Nanobody substitutions against a Flavobacteriales DUF5689 domain-containing protein

The target is a DUF5689 domain-containing protein from Flavobacteriales.

Target sequence: MKKIVSLLALVVAFSSCQEDLQTNNPAFQAKQNDVYWRANDARVSVDEDGRMIITAFNQFETVTLETASTDPGIYVLGTTNQENFATYSNDVDGFSDYYDTGLYSGPAFKVSAMINRGTAYQANSTGAQTTGGSGSGLRVATQTTNGTVTAITVVARGVGYRPGDIITIVGGNNNATFRVINIQQSNGEIEIEEVENGLFTGTYKFNAVNEEGQVITFSEGVFYKIPLSTF

Starting nanobody, numbered sequentially rather than by an antibody scheme: QVQLQESGGGLVQAGGSLRLSCAASGSTFIFALMGWYRQAPGKQREFVAISIFGNTRYAGSVKGRFTISRDNAKNTVYLQMNSLEPEDTAVYYCNVEYKRSRYWGQGTQVTVSA

A model of the two together, with the target as the first chain:
């Protein structure tokens, strides 16, 4: 299976393999976590606000690309950009997974130094429970000196946190606090290179996150002559 | 906000048929994907059938017995279930994707007796 995406598969595609980008119209493809990936079909729609939405799909997987307009140009993606989006979903028996460049809450990624070092704490090398903020499930290992928490290390990132959340470490007198600095972030771009006769051509690349903070990466993305559709 | 209303579930004997319907309402929308999932007691929700841009996909266990169709003018998706087996017993959920959200109905019970 993966041998088709190798350099030998490229040579075979021109001589004996039936995978030829120039004859596959429309085409929507990339490297997903560095492995060749393609959709079996893709369609463009335009929503009520004039936004472009490309929906690309195969048997179990769907990628969407959404831009603020249909005009040629570069559309920035990422956690800090809420104008344009890319998503990936995978839907197999008994499992469903969803990644989105636009998630603005999620697992805590970077945390601050202690705001209040607290009192009466004992070190916890396996992960102390926490309270506070907009999420749940954040756990931190702690180092202490004279009952104060002097260092923390994230052991479990939790879900649903936002930058700026104040987090209290359970233990001691329940008064050691720190701040969530950021969540797992994403970035990327969609470039619409050409729109001709309702056919959209361009490139894309992104990393996106799921609610557990796992990352998926699409690189070297190409969409070629994707048709505008009505349903 | 998208709202989904399933109907058509019930009790049927093995070998029988049922037709499920799901009407989508809410804001103005065009759905790229409408589909059906099911969840048997104690099991994870699983894929049954999807209609996406006029293409259809089926889980292997229902292929040839179930047919998905949709009426875009009514924003309604249907699941015709034939040759039902006791293993098809589950709560069936309508699913719609709009922009970056997946929407689910409340579910309709299908029970297939031996």
């Amino acid at each position: 299976m993966k041998k088709i995406v190798s350099l030998l598969a490229l040579v075979v595609a021109f001589s004996s393999c039936q995978e030829d980008l120039q004859t596959n119209n429309p085409a929507f493809q990339a490297k997903q976590n560095d492995v060749y990936w393609r959709a079996n079909d893709a369609r463009v729609s335009v929503d009520e606000d004039g936004r472009m939405i490309i929906t690309a799909f195969n048997q179990f997987e769907t990628v969407t690309l959404e831009t603020a307009s249909t005009d040629p140009g570069i559309y920035v993606l990422g956690t800090t950009n809420q104008e344009n989006f890319a998503t990936y979903s995978n839907d197999v028996d008994g499992f469903s997974d969803y990644y989105d460049t636009g998630l603005y809450s999620g697992p805590a990624f970077k945390v601050s130094a202690m705001i209040n070092r607290g009192t009466a704490y004992q070190a916890n090398s396996t992960g102390a429970q926490t309270t506070g903020g907009s999420g749940s499930g954040l756990r931190v290992a702690t180092q202490t000196t004279n009952g104060t928490v002097t260092a923390i290390t994230v052991v479990a990132r939790g879900v649903g946190y936002r930058p700026g959340d104040i987090i209290t470490i359970v233990g001691g007198n329940n008064n050691a606090t720190f701040r969530v600095i950021n969540i797992q972030q994403s970035n990327g771009e969609i470039e619409i290179e050409e729109v001709e006769n309702g056919l959209f051509t361009g490139t894309y690349k992104f990393n996106a996150v799921n609610e557990e903070g796992q990352v998926i990466t699409f690189s070297e993305g190409v969409f070629y002559k994707i048709p505008l559709s009505t349903f | 906000q998208v709202q989904l209303q399933e109907s058509g579930g019930g009790l049927v004997q093995a070998g029988g048929s049922l037709r499920l319907s799901c009407a989508a309402s809410g804001s103005t929308f065009i759905f790229a994907l409408m589909g059906w999932y099911r969840q048997a007691p104690g099991k994870q929700r699983e894929f049954v059938a999807i209609s996406i841009f006029g293409n259809t996909r089926y889980a292997g266990s229902v292929k040839g017995r179930f047919t998905i169709s949709r009426d875009n003018a009514k924003n309604t998706v249907y699941l015709q279930m034939n040759s039902l087996e006791p293993e098809d017993t589950a709560v069936y959920y309508c699913n719609v994707e709009y922009k970056r959200s997946r929407y689910w109905g409340q579910g309709t019970q299908v029970t297939v007796s031996a």

All structures and binding effects described here are computed, and none is measured.

The first variant changes R to E at position 100, in the binder's CDR3. In the starting design, R100 lies against target F85 and T87 and forms a salt bridge with target D100. The predicted effect is strongly negative, and the starting design remains the current lead. No reliable binding pose emerges. A likely reason is that the glutamate brings a negative charge close to the target's acidic D100 and E66.

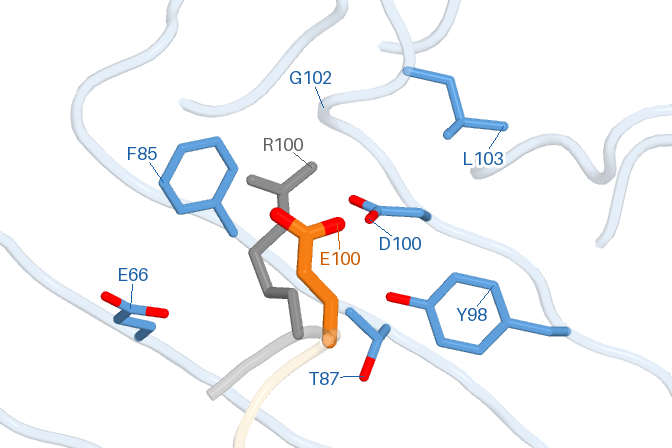
R to E at position 100, overlaid on the earlier pose near target E66, F85, T87 and D100, with the old side chain gray, the new one orange and target residues blue. Dashes in these pictures mark polar contacts in a single prediction; only those that persist from model to model count as bonds in the text.

In CDR2, the next substitution is G to D at position 54, where the glycine has no consistent contact with the target. The modelled interface improves, and this variant becomes the current lead. D54 forms a salt bridge with target R43, and this pairing of opposite charges probably accounts for the gain. Elsewhere, binder F29 settles against target V46 and D47, while binder Y37 loses its packing against target D91 and binder K99 its salt bridge to target D47.

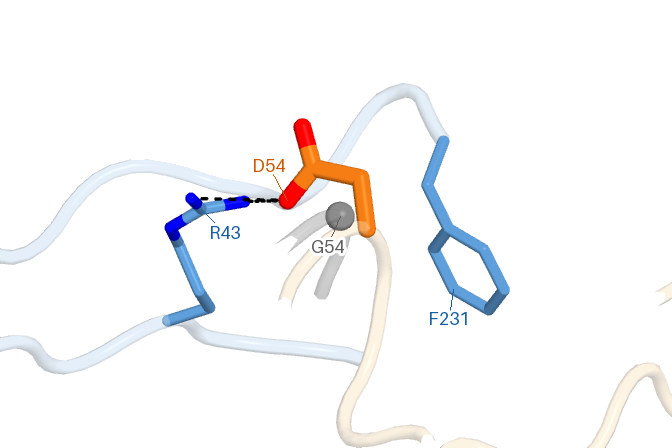
G to D at position 54, with target R43 and F231.

One residue earlier, F to A at position 53 replaces a ring that touches target R43, S45, T55, S229 and F231. The variant underperforms the current lead in silico. A53 reaches only target F57 and F231, and binder A32 gains a contact with F231 as binder N72 loses one. A methyl group presumably cannot cover the broad patch that the ring occupies.

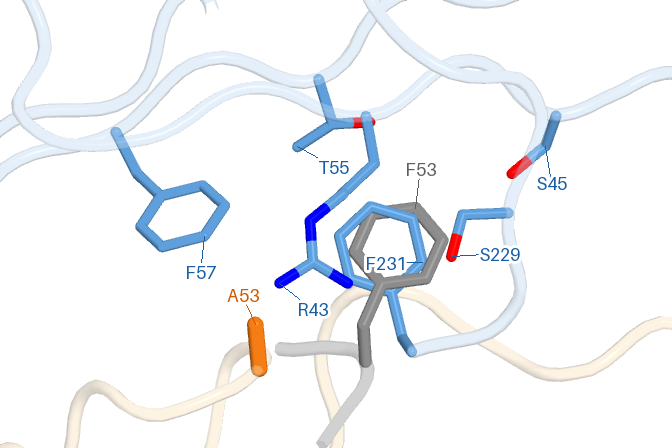
F to A at position 53, among target R43, S45, T55, F57, S229 and F231.

In CDR1, F to M at position 29 alters the residue resting on target V46 and D47. Predicted binding is about the same, and the current lead keeps F29. The methionine only grazes target E48, which suggests that the ring's packing contributes little in this design.

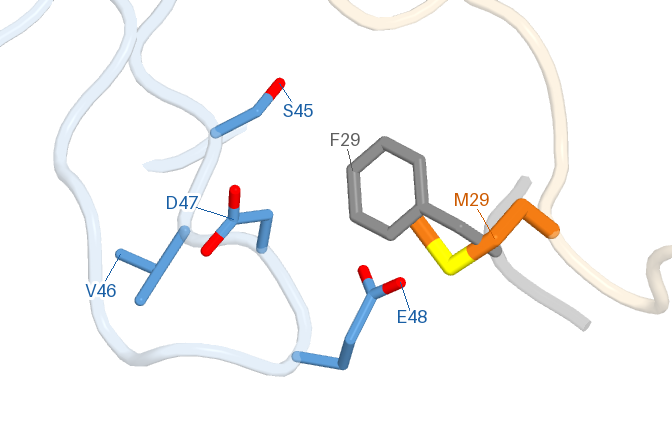
F to M at position 29, beside target S45, V46, D47 and E48.

Another variant changes D to S at position 54, where the aspartate pairs with target R43. It is a poorer predicted binder and is set aside. S54 makes only a marginal contact with target D41. Binder K99 regains its salt bridge to target D47, and binder N72 loses contact with target F231. Since both glycine and serine fall short of aspartate, the benefit here seems to come from the negative charge, for which a small polar group is no replacement.

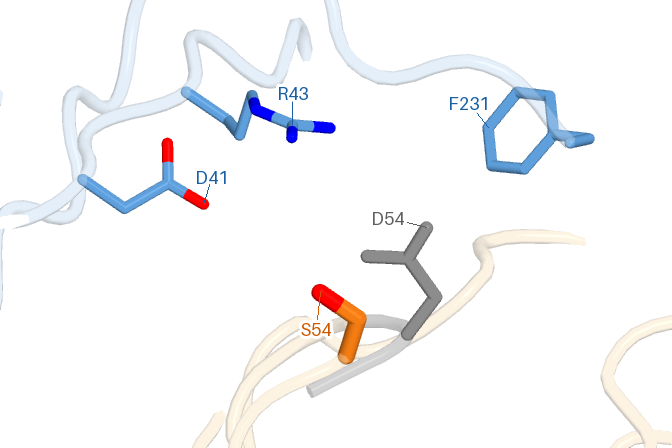
D to S at position 54, with target D41, R43 and F231.

Further along CDR2 comes R to G at position 57. The arginine hydrogen-bonds to the backbone of target N58 and Q59, lies along target Q59 and F60, and forms a salt bridge with target D91. The modelled interface deteriorates, so R57 stays. G57 hardly reaches Q59, and the nanobody shifts: binder F31 meets target S45 and F231 and binder L33 meets target T62, while binder F29 leaves target V46 and D47 and binder F53 leaves F231. The long arginine probably helps set the binder's orientation, and glycine may also loosen the backbone.

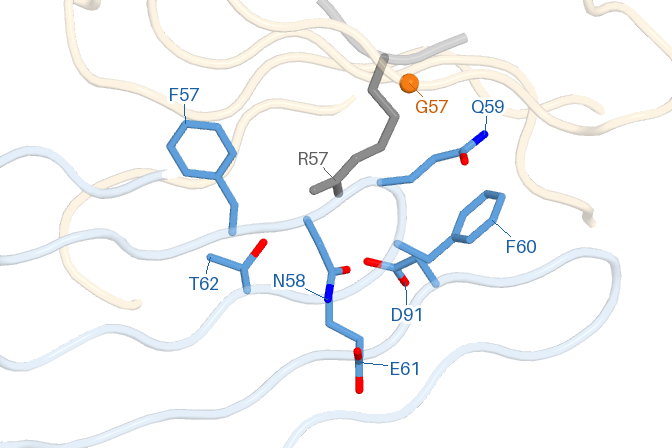
R to G at position 57, near target N58, Q59, F60 and D91.

In CDR3, K to R at position 99 exchanges one basic residue for another where the lysine has a salt bridge to target D49. This variant outperforms the current lead in silico and takes its place. R99 bridges to both D47 and D49 of the target and rests against target R51, despite their like charges. Binder T28 and the backbone of binder F29 gain hydrogen bonds to target E48, while binder Y98 loses its own. The broad guanidinium group can span neighbouring carboxylates, which plausibly outweighs repulsion from R51.

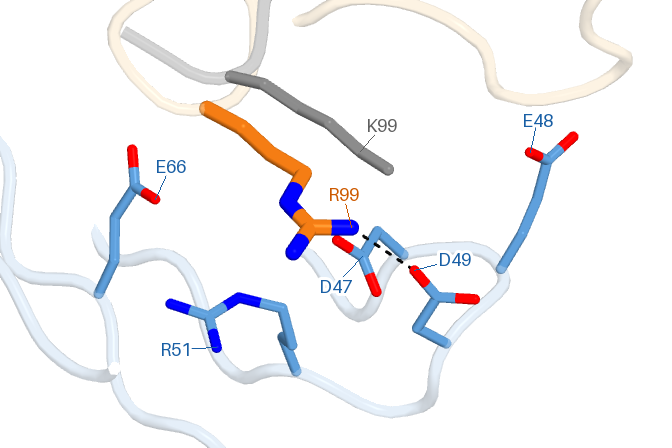
K to R at position 99, with target D47, E48, D49 and R51.

With D54 and R99 in place, the next substitution is F to I at position 53. Here the ring contacts target R43, T55, F57, S229 and F231. The result is a much poorer predicted binder, and F53 is retained. I53 keeps all of those partners except S229, and binder E46 loses contact with target G94. These modest changes do not explain so large a drop. One possibility is that a flat aromatic ring fits among the target's arginine and phenylalanines in a way that neither isoleucine nor alanine can.

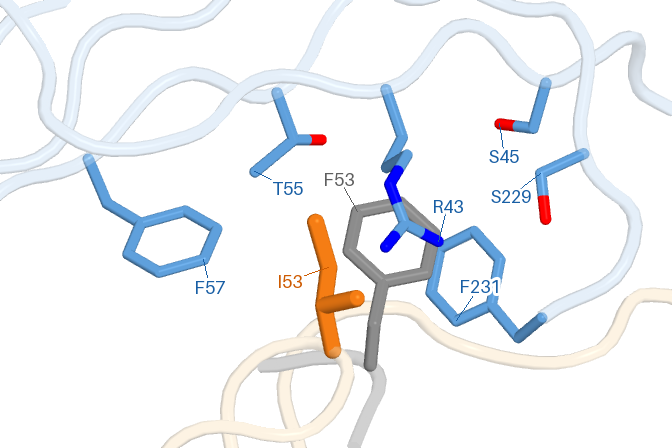
F to I at position 53, among target R43, T55, F57, S229 and F231.

R to T at position 99 replaces the arginine that pairs with target D47 and D49 and leans on target R51. The predicted effect is negative, leaving the current lead unchanged. T99 touches target E66 instead, and binder N55 gains a hydrogen bond to target D41. Threonine is short and neutral, so the lost salt bridges are the likely cost, and relief from the like charge of R51 apparently does not make up for them.

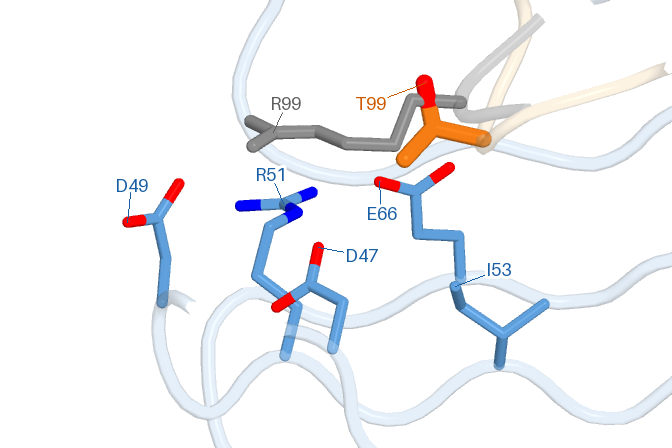
R to T at position 99, with target D47, D49, R51 and E66.

The following variant changes R to G at position 100. In the current lead, this arginine contacts target F85, T87, D100 and G102, with a salt bridge to D100 and a hydrogen bond to the G102 backbone. The variant is a better predicted binder and becomes the current lead. The G100 backbone hydrogen-bonds to target E66. Binder F47 now touches target V92, and binder S61 and E97 hydrogen-bond to target D93 and T64 respectively, while binder E46 loses contact with target G94. A small, flexible residue may let CDR3 and the framework seat more closely. The arginine's contacts are therefore dispensable, which supports the idea that glutamate fares badly here because of its own charge.

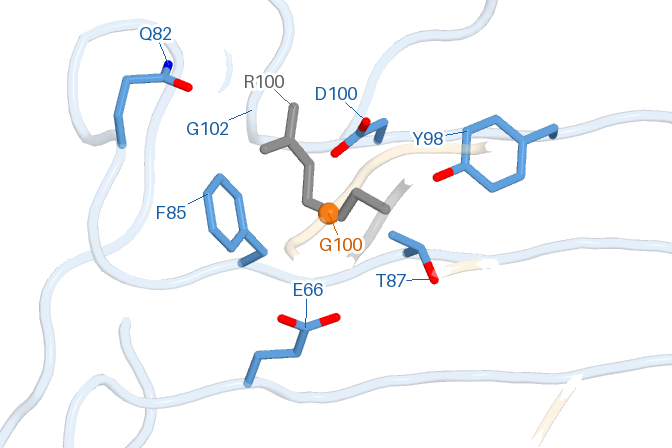
R to G at position 100, near target E66, F85, T87, D100 and G102.

Back in CDR1, F to D at position 31 changes a residue that only brushes target F231. The modelled interface deteriorates sharply, and the substitution is dropped. The variant cannot be placed on the target with confidence. Losing so slight a contact does not explain this, but a carboxylate may be costly near the hydrophobic target residues I53 and F231, or may disturb the loop's shape.

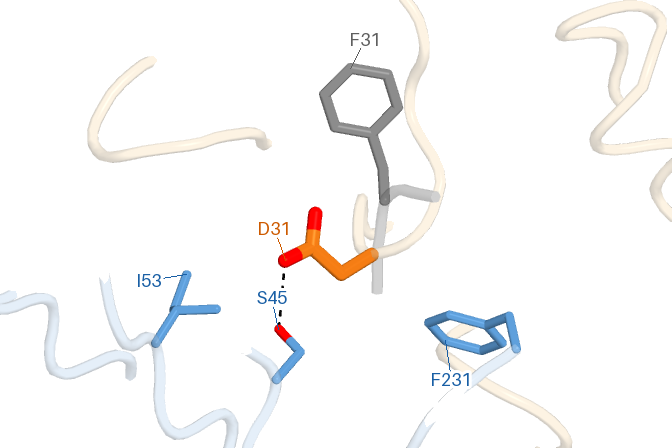
F to D at position 31, with target S45, I53 and F231.

Toward the end of CDR3, R to T at position 102 replaces an arginine that forms a salt bridge with target D91 and lies against target Y98. The variant underperforms in silico by a wide margin, so the current lead stands. No dependable pose is found. Threonine has neither the charge to pair with D91 nor the long side chain to lie along the tyrosine, so the binder probably loses an anchor.

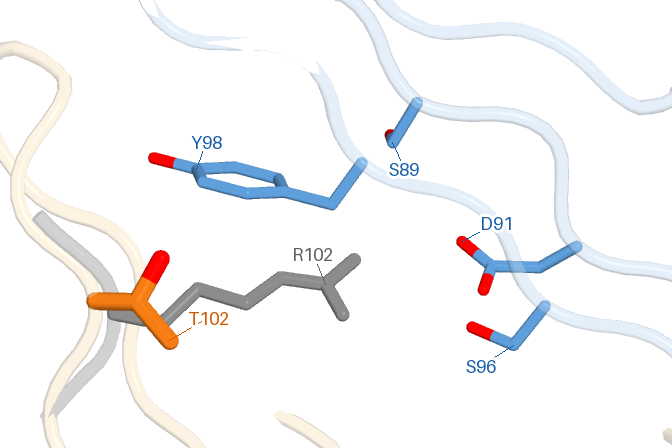
R to T at position 102, overlaid on the earlier pose near target S89, D91, S96 and Y98.

F to I at position 31 puts a branched aliphatic side chain in place of the ring that skims target F231. The predicted effect is roughly neutral, and F31 stays. I31 has no stable target contact. Binder D54 gains a contact with F231 and the binder G60 backbone bonds to target D93, while binder A32, F47 and S61 lose interactions with target T55, V92 and D93 respectively. The ring itself appears unnecessary, so the trouble with aspartate more likely lies in its charge or polarity.

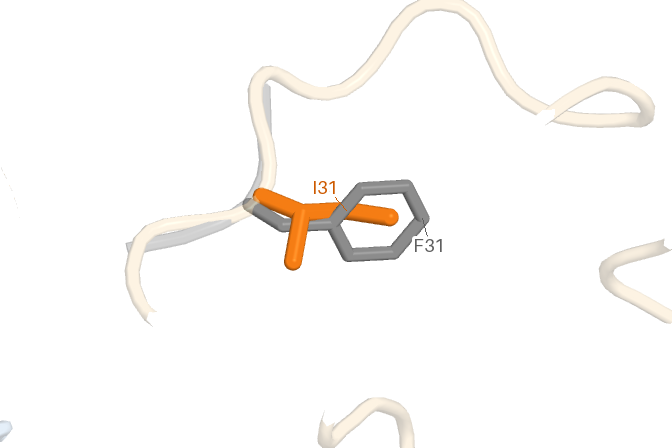
F to I at position 31, with no target residue near enough to be drawn.

R to Q at position 102 puts a polar amide in place of the arginine that engages target D91 and Y98. This is a far poorer predicted binder than the current lead and is not kept. As with threonine, the modelling yields no trustworthy pose. Glutamine preserves more of the length and can donate hydrogen bonds, so the positively charged guanidinium is probably what this site needs.

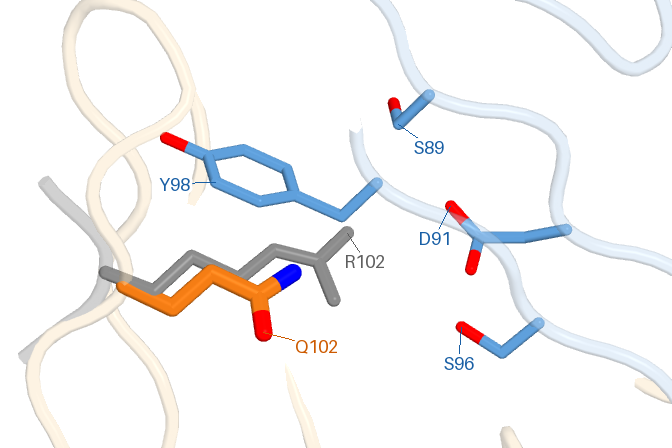
R to Q at position 102, overlaid on the earlier pose near target S89, D91, S96 and Y98.

In CDR2, I to N at position 52 changes a side chain that sits against target F57. The predicted effect is large and negative, and I52 is retained. N52 touches target F57 and F60 and hydrogen-bonds to the backbone of target Q59, but the nanobody moves. Although binder R57 gains a bond to the backbone of target D91, binder D54 ends up near target D41 and binder E97 near D91, both pairings of like charges. Binder T28 loses its backbone bond to target E48, and binder F29 leaves target S45 and V46. The new polar contact seems to favor a pose that suits the rest of the interface poorly.

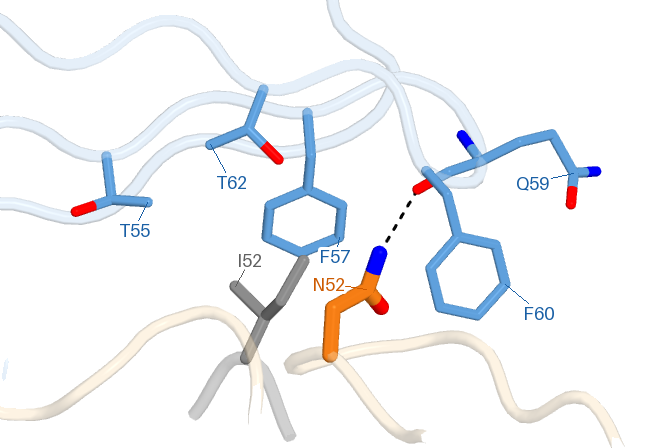
I to N at position 52, with target T55, F57, Q59, F60 and T62.

The best design overall carries G to D at position 54, K to R at position 99 and R to G at position 100. It is a far better predicted binder than the starting nanobody, and its interface is modelled with confidence.

Final sequence: QVQLQESGGGLVQAGGSLRLSCAASGSTFIFALMGWYRQAPGKQREFVAISIFDNTRYAGSVKGRFTISRDNAKNTVYLQMNSLEPEDTAVYYCNVEYRGSRYWGQGTQVTVSA

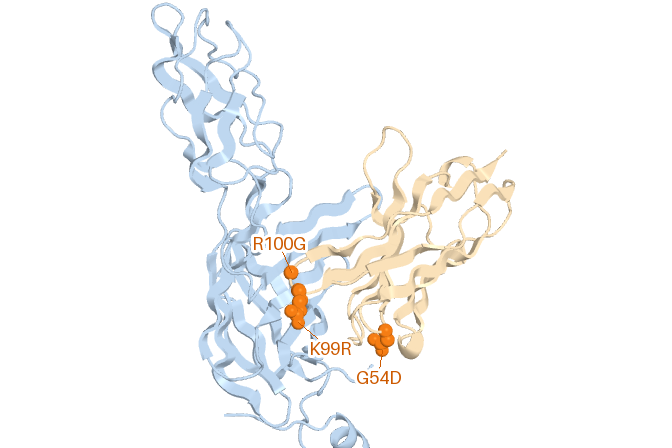
The whole final complex, with the target pale blue, the binder pale orange and the side chains that differ from the start as orange spheres.

Against this target, the predictions favor a hydrophobic CDR2 patch supported by well-placed charges. Binder I52 sits on target F57, and an aromatic ring at position 53 covers target R43, T55, F57, S229 and F231. Beside them, an acid at position 54 pairs with target R43, and an arginine at position 57 holds the backbone of target N58 and Q59. In CDR3, the predictions favor arginine at position 99 for target D47 and D49, arginine at position 102 for target D91 and Y98, and glycine at position 100, whose backbone reaches target E66. CDR1 positions 29 and 31 each tolerate the other hydrophobic residue tried, without gaining from it.

The changes to avoid, by the same predictions, are acids at binder positions 31 and 100, neutral residues at 54, 99 and 102, glycine at 57, a polar residue such as asparagine at 52, and loss of the ring at 53, even to another hydrophobic side chain.